# Substitutions in a minibinder for a DUF4276 family protein

The surface that this binder covered on its target, a DUF4276 family protein, lay where beta strands met a helix. Aromatic and aliphatic side chains from both made up much of the site, and the loops at its edges offered a tyrosine and exposed backbone groups.

The target sequence: MGYKLLFILIEGNDDERFFKGVVESSFQERYSAIQFWKYADKNKKVRANFIKSINAMKADYICIGDIDDFPCITARKEKITDGFDKQITVDRIAIVIKEIEGWYLAGLDETASKMLGINKKIKTTDNVIKEHFNQLIPRGMPRSVFMRKILENYDVGVAEGKNKSFGYFRDKWMNDRNKARN

The starting design, a 92-residue minibinder: NKQKKLEKYYEYVKKRRKNGEISDETAIIQMAVIAIQAVQKGLDGAQELIDLLIKDIKELGKKERKKIKKKAEFFAKQFGADRILKYLKKVN

Backbone model:
Amino acid sequence: MGYKLLFILIEGNDDERFFKGVVESSFQERYSAIQFWKYADKNKKVRANFIKSINAMKADYICIGDIDDFPCITARKEKITDGFDKQITVDRIAIVIKEIEGWYLAGLDETASKMLGINKKIKTTDNVIKEHFNQLIPRGMPRSVFMRKILENYDVGVAEGKNKSFGYFRDKWMNDRNKARN
Amino acid sequence: NKQKKLEKYYEYVKKRRKNGEISDETAIIQMAVIAIQAVQKGLDGAQELIDLLIKDIKELGKKERKKIKKKAEFFAKQFGADRILKYLKKVN
Repeated sequence: MGYKLLFILIEGNDDERFFKGVVESSFQERYSAIQFWKYADKNKKVRANFIKSINAMKADYICIGDIDDFPCITARKEKITDGFDKQITVDRIAIVIKEIEGWYLAGLDETASKMLGINKKIKTTDNVIKEHFNQLIPRGMPRSVFMRKILENYDVGVAEGKNKSFGYFRDKWMNDRNKARN
Repeated sequence: NKQKKLEKYYEYVKKRRKNGEISDETAIIQMAVIAIQAVQKGLDGAQELIDLLIKDIKELGKKERKKIKKKAEFFAKQFGADRILKYLKKVN
């Protein structure tokens, strides 16, 4: 028996919902506890102190951030590291490209898309931004309801084919394919 | 048996501390997280874990207790564990 903690550092509610719904179960055999922490409304000092506390308790963390307007992942990770007063380890940062909404849409196959009123065929979500996502929301449906309905129909295998950054995240972090090939 | 699982984790952390495998600071912060989880889950036995946490903090030397208590308070605050924070603040 061991006691291993994982902290998932996320920007906001949409990120938290996605990671709880799609990702969290992939960690439950490896970790004793998984805790989510929203960093967007925290100042640099609080963020740095939180990382120091994680390190002091010998816990693991993954920090989630979108690519924003940065030209590459490396540049974006450096900016995120600065926002944590350089207390965060670069190899523990995961980048969403373009925005979390693209990861939401990526998990919908054609049947699920049609059920949600999405009649356009979406081959890739690598360039989807919030504005594109919002245009797909059925009239009169709250955004959060739409997002929850997406997660109810979510297929991770479909998602990795439609969004490259999610595919990379799955391969590196989720460990949901097991190393056994049978 | 969520409560039993958290109690086993608490005892495991306590044994590792006793054996010198982890520092007092590491152990107390891990114990605080265990108590936070019990409260978040609404478990009937959450108070027992809080009481154990407070007892273990009180057994620290005065200088170490002040330092480590402050770190446990920070964590309780970050996760909205006001119930635990109240008990921590009463430790001198």

The binder faced this surface with its first, second and fourth helices. Each step applied one or two substitutions to the baseline, meaning the best design up to that point. All structures and changes in binding were computed, with nothing measured at the bench.

Step 1. The substitution was glutamine 30 to arginine, in the binder's second helix. The glutamine had rested against target Tyr3 and hydrogen-bonded to the backbone of target Met57. The variant's predicted affinity increased greatly, and it became the baseline. Arg30 kept those contacts and added hydrogen bonds to the backbone of target Tyr3 and Lys58, probably because its long side chain and multiple donors suited the exposed carbonyls. Elsewhere, binder Tyr12 and Arg16 gained hydrogen bonds to target Asn182, as did binder Gln37 to target Tyr3.

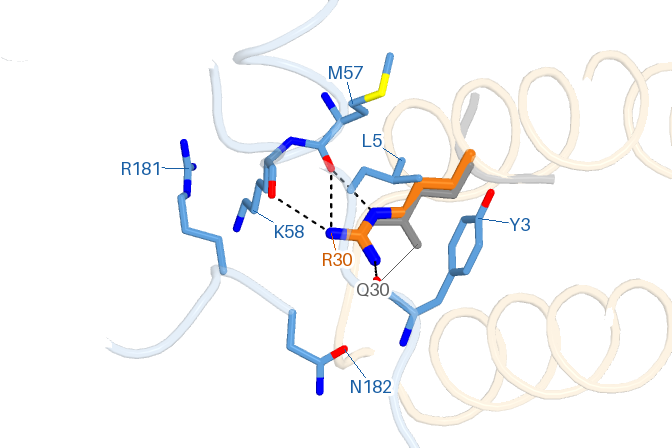
Glutamine 30 to arginine, with the old side chain in gray, the new one in orange, and target residues including Tyr3, Met57 and Lys58 in blue. These views use one predicted model apiece and draw its polar contacts as dashes; some don't hold up in repeat predictions, and the text doesn't count them.

Step 2. Next came phenylalanine 75 to alanine, in the fourth helix, where the ring had sat among target Phe7, Phe50, Ser53 and Met57. Relative to the baseline, computed affinity was sharply lowered, and the substitution was not kept. The variant could not be placed reliably on the target, so its contacts were unknown. A methyl group presumably left most of this hydrophobic space unfilled.

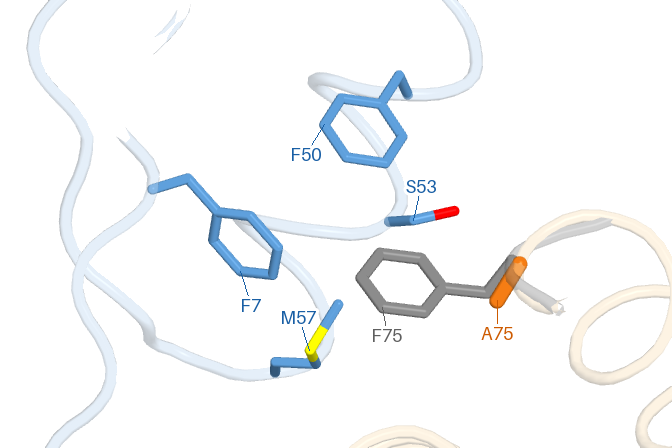
Phenylalanine 75 to alanine, shown with target Phe7, Phe50, Ser53 and Met57.

Step 3. The neighbouring position went from phenylalanine 74 to alanine. This ring had lain along the target's helix, against Val46, Asn49 and Phe50. What the substitution produced was far weaker predicted binding, so Phe74 stayed. Again no dependable model of the complex emerged. The likely reading was that the adjacent rings each buried surface that the other could not cover alone.

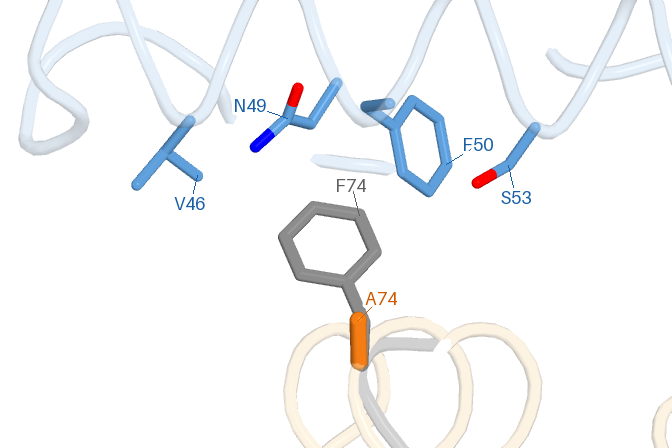
Phenylalanine 74 to alanine, laid onto the earlier design's pose, with target Val46, Asn49, Phe50 and Ser53.

Step 4. This step changed tyrosine 9 to histidine in the first helix, where the tyrosine had touched target Met1, Tyr3 and Ser32. Modelled binding dropped steeply, and the baseline stood. His9 reached only Tyr3. Binder Val13 also lost touch with that residue, and the hydrogen bonds to target Asn182 disappeared, although binder Gln37 gained one to target Gln35. The smaller, more polar ring probably covered this edge of the site less well.

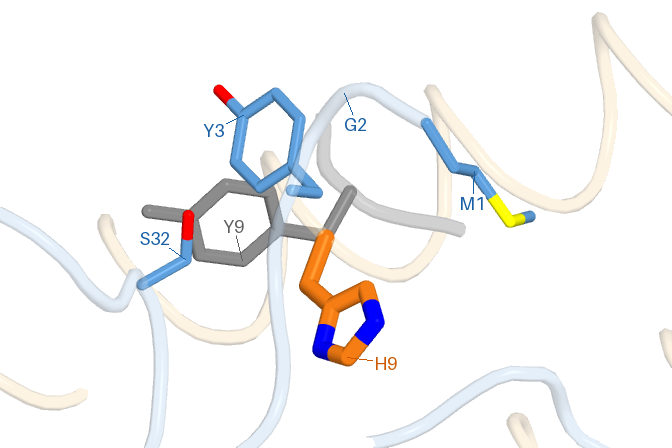
Tyrosine 9 to histidine, shown with target Met1, Gly2, Tyr3 and Ser32.

Step 5. In the fourth helix, phenylalanine 79 to threonine replaced a ring that had contacted target Phe7, Gln35, Trp37 and Phe50. The substitution seemed to diminish predicted affinity severely and was set aside. Thr79 only grazed Gln35. A short, polar side chain apparently could not span the distance to the target's aromatic residues.

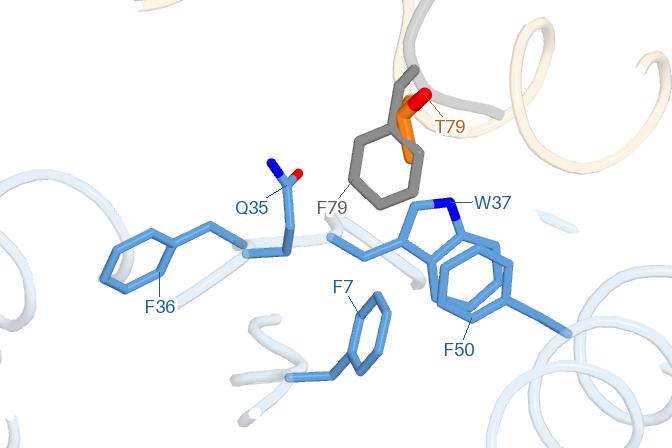
Phenylalanine 79 to threonine, shown with target Phe7, Gln35, Trp37 and Phe50.

Step 6. Phenylalanine 75 to aspartate revisited the ring that lay against target Phe7, Phe50, Ser53 and Met57. With it applied, binding was expected to be greatly reduced, and Phe75 remained. No trustworthy arrangement of the two proteins was found. On general chemical grounds, a carboxylate would have been costly to strip of water and bury among mostly nonpolar neighbours.

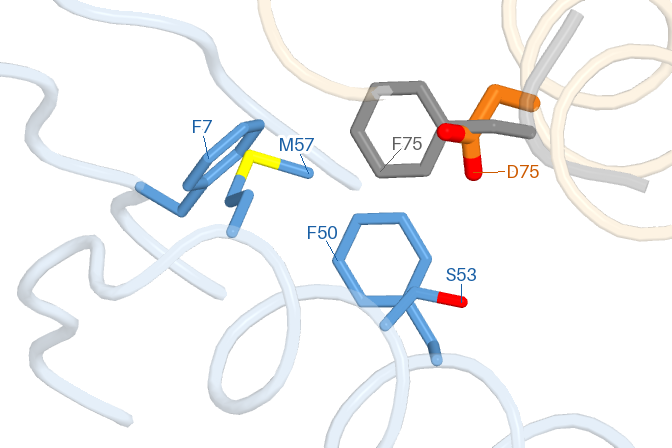
Phenylalanine 75 to aspartate, laid onto the earlier design's pose, with target Phe7, Phe50, Ser53 and Met57.

Step 7. Two substitutions came together: tyrosine 9 to phenylalanine and phenylalanine 79 to methionine. Tyr9 had touched target Met1, Tyr3 and Ser32, while Phe79 had met target Phe7, Gln35, Trp37 and Phe50. The variant's computed affinity decreased greatly, and the pair was not kept. Phe9 traded its contact with Met1 for one with target Leu5, Met79 lacked the contact with Phe7, and binder Val13 came away from target Tyr3. Losing the hydroxyl may have shifted the first helix, but this step could not separate the two effects.

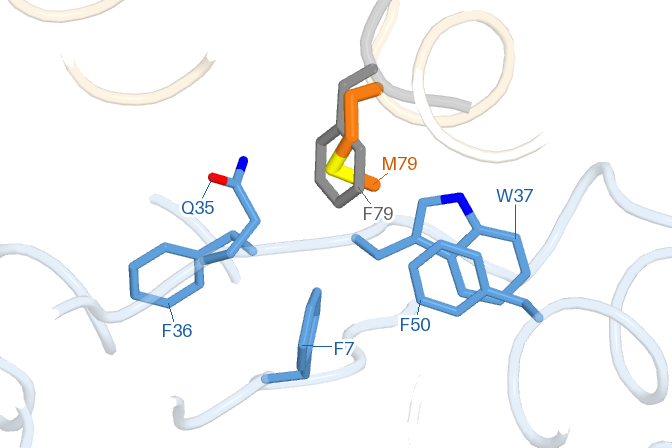
Phenylalanine 79 to methionine, shown with target Phe7, Gln35, Trp37 and Phe50.

Step 8. Next was arginine 30 to tryptophan. The arginine had leaned on target Tyr3 and bonded to the backbone of Tyr3, Met57 and Lys58. Against the baseline, predicted affinity was much lower, so Arg30 stayed. Trp30 lay against Tyr3 and Met57 but kept only the backbone bond to Met57. Like the original glutamine, it probably lacked the reach and spread of donors to bridge these loops.

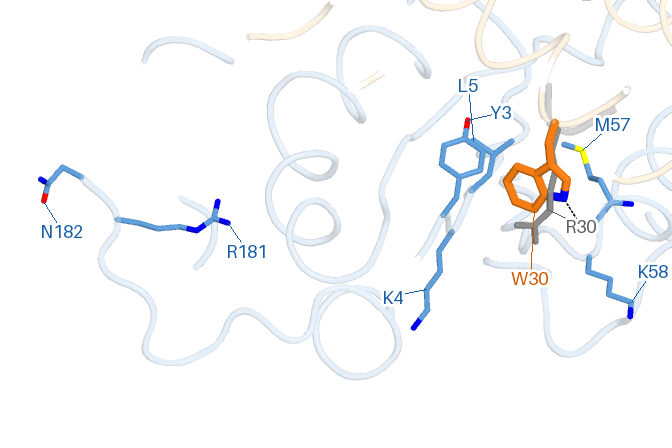
Arginine 30 to tryptophan, shown with target residues including Tyr3, Met57 and Lys58.

Step 9. Valine 33 to isoleucine added a carbon to a second-helix side chain that had sat against target Leu5 and Met57. The result was far weaker modelled binding, and the valine was retained. Ile33 touched target Leu5 and Phe7 but no longer Met57, and the bonds to target Asn182 were lost. Crowding in a snug space was plausible, though the contacts did not clearly explain so large an effect.

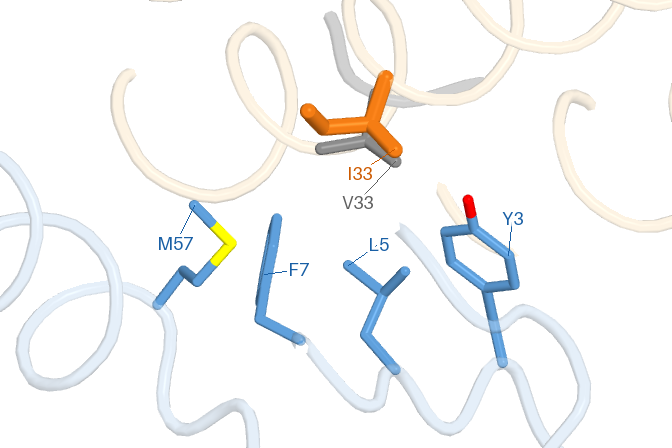
Valine 33 to isoleucine, shown with target Tyr3, Leu5, Phe7 and Met57.

Step 10. Phenylalanine 75 to leucine put an aliphatic side chain where the ring had met target Phe7, Phe50, Ser53 and Met57. Given this substitution, predicted binding dropped, and the baseline was unchanged. Leu75 still reached Phe50 and Met57 but lost the others. The penalty was milder than with alanine or aspartate, suggesting that hydrophobic bulk did part of the job and the full ring did more.

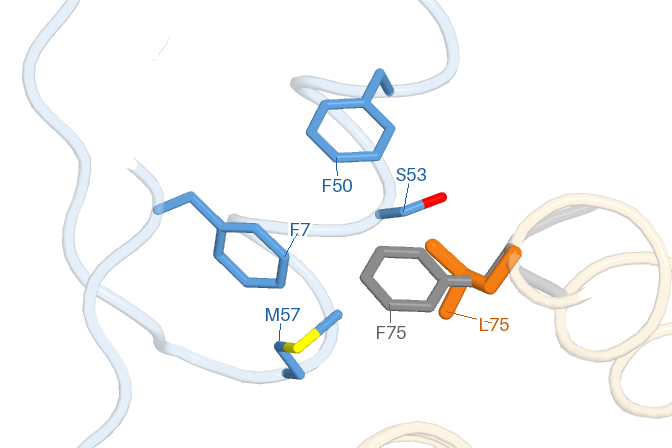
Phenylalanine 75 to leucine, shown with target Phe7, Phe50, Ser53 and Met57.

Step 11. This step paired arginine 16 to glutamine, in the first helix, with phenylalanine 75 to tyrosine. Arg16 had bonded to the backbone of target Asn182, and Phe75 had contacted target Phe7, Phe50, Ser53 and Met57. The pair appeared to diminish computed affinity greatly and was discarded. Gln16 merely brushed target Tyr3. Tyr75 kept the ring's contacts and added a hydrogen bond to Ser53, but binder Arg30 lost its bonds to target Tyr3 and Lys58. Those losses may have outweighed the new bond, and either substitution could have been responsible.

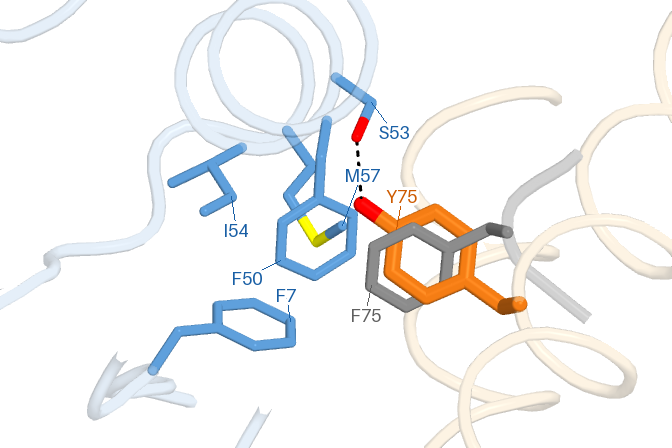
Phenylalanine 75 to tyrosine, shown with target Phe7, Phe50, Ser53, Ile54 and Met57.

Step 12. Tyrosine 9 to lysine was combined with threonine 26 to glutamine. Tyr9 had covered target Met1, Tyr3 and Ser32, while Thr26, in the second helix, had bonded to the backbone of target Ala56 and touched Met57. With both applied, expected binding was heavily reduced, and neither was kept. Lys9 made only a hydrogen bond to the backbone of Ser32, and Gln26 kept Met57 but lost Ala56. The missing ring was a plausible cause, given the histidine result, though it was not isolated here.

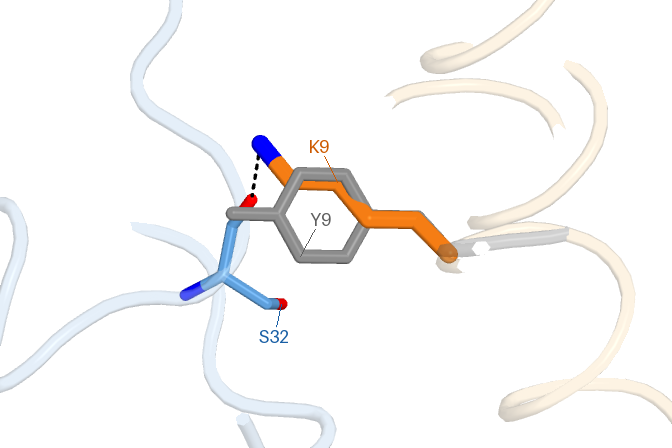
Tyrosine 9 to lysine, with the old binder laid onto the new pose, beside target Ser32.

Step 13. Isoleucine 34 to arginine altered a second-helix residue that had rested on target Tyr3. The variant's predicted affinity decreased sharply, leaving Ile34 in place. Arg34 lay against target Ala33 instead, while binder Tyr12 lost target Gly2 and binder Val13 lost target Tyr3. The long, charged side chain probably disturbed the nonpolar packing around that tyrosine.

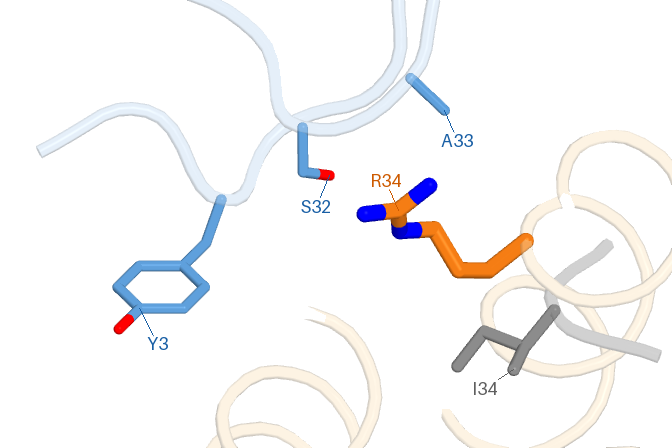
Isoleucine 34 to arginine, shown with target Tyr3, Ser32 and Ala33.

Step 14. Isoleucine 29 to leucine, in the second helix, came with phenylalanine 79 to methionine. Ile29 had touched target Met57, and Phe79 had met target Phe7, Gln35, Trp37 and Phe50. Relative to the baseline, modelled affinity was raised, and both substitutions were carried forward. Leu29 still touched Met57, and Met79 kept Phe7, Gln35 and Phe50. Binder Gln78 gained a backbone hydrogen bond to target Trp37, and binder Gln37 picked up target Ser32 and Ala33. The reshaped side chains may have let the helices settle better, but neither could be credited alone, especially as Met79 had also featured in step 7.

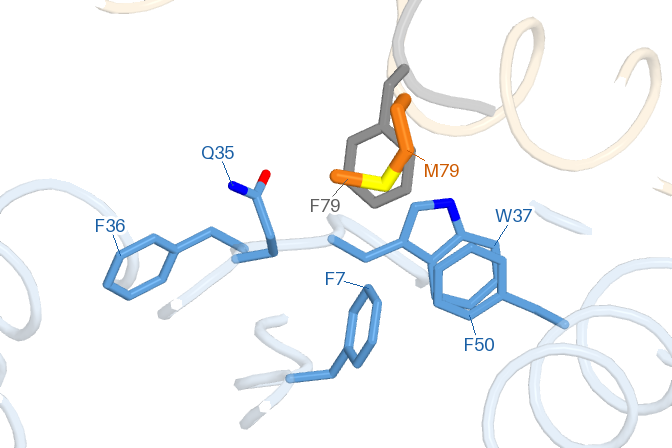
Phenylalanine 79 to methionine, shown with target Phe7, Gln35, Trp37 and Phe50.

Step 15. Glutamate 11 to aspartate was paired with threonine 26 to glutamine. Glu11, in the first helix, had made no lasting target contact, and Thr26 had bonded to the backbone of target Ala56 and touched Met57. What the pair produced was essentially unaltered predicted binding, so the baseline stayed. Asp11 likewise found no steady partner, while Gln26 gave up the hydrogen bond and lay against target Met57 and Lys58. That bond thus seemed dispensable, which pointed toward Lys9 as the trouble in step 12, albeit on a different baseline.

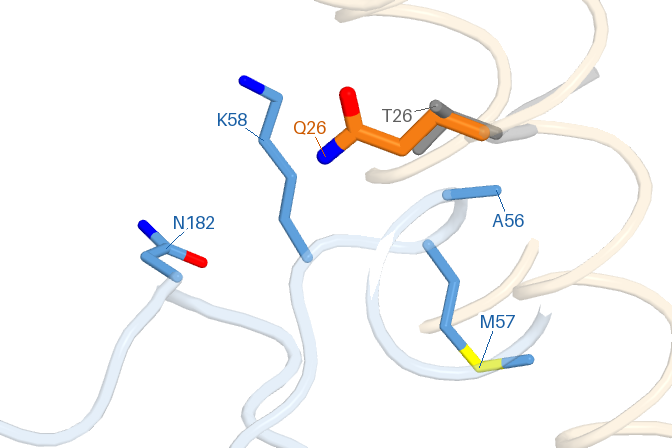
Threonine 26 to glutamine, shown with target Ala56, Met57, Lys58 and Asn182.

The best design overall came from step 14. It carried glutamine 30 to arginine, isoleucine 29 to leucine and phenylalanine 79 to methionine. Its interface was modelled with confidence, and its predicted binding was far better than that of the start.

The final sequence: NKQKKLEKYYEYVKKRRKNGEISDETAILRMAVIAIQAVQKGLDGAQELIDLLIKDIKELGKKERKKIKKKAEFFAKQMGADRILKYLKKVN

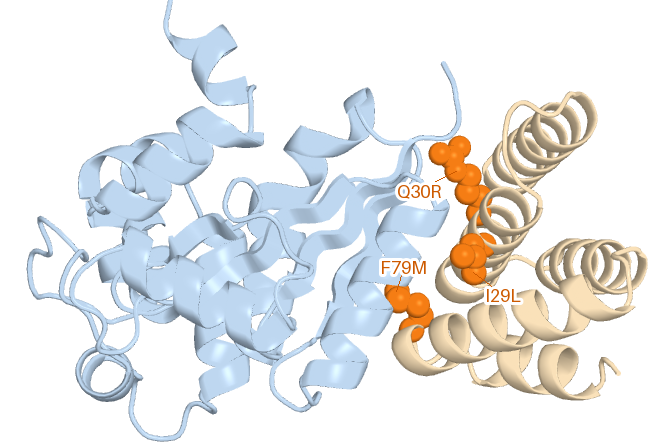
The whole final complex, with the target in pale blue, the binder in pale orange, and the side chains that differ from the start as orange spheres.

Against this target, the predictions favored large hydrophobic side chains on the binder's fourth helix, covering the region around target Phe7 and Phe50. Phenylalanine was the best residue tried at binder positions 74 and 75. Position 79 suited phenylalanine, or methionine when accompanied by Leu29. Around target Tyr3 and Met57, the predictions favored arginine at binder position 30 to bond with the loop backbones, supported by tyrosine at 9, a compact valine at 33 and a nonpolar isoleucine at 34. Positions 11 and 26 appeared more forgiving.

They disfavored small side chains at binder positions 74, 75 and 79, aspartate at 75, arginine at 34, histidine at 9, and the added bulk of tryptophan at 30 or isoleucine at 33. Overall, they favored a closely fitted hydrophobic centre with hydrogen bonds to the target's backbone at its rim.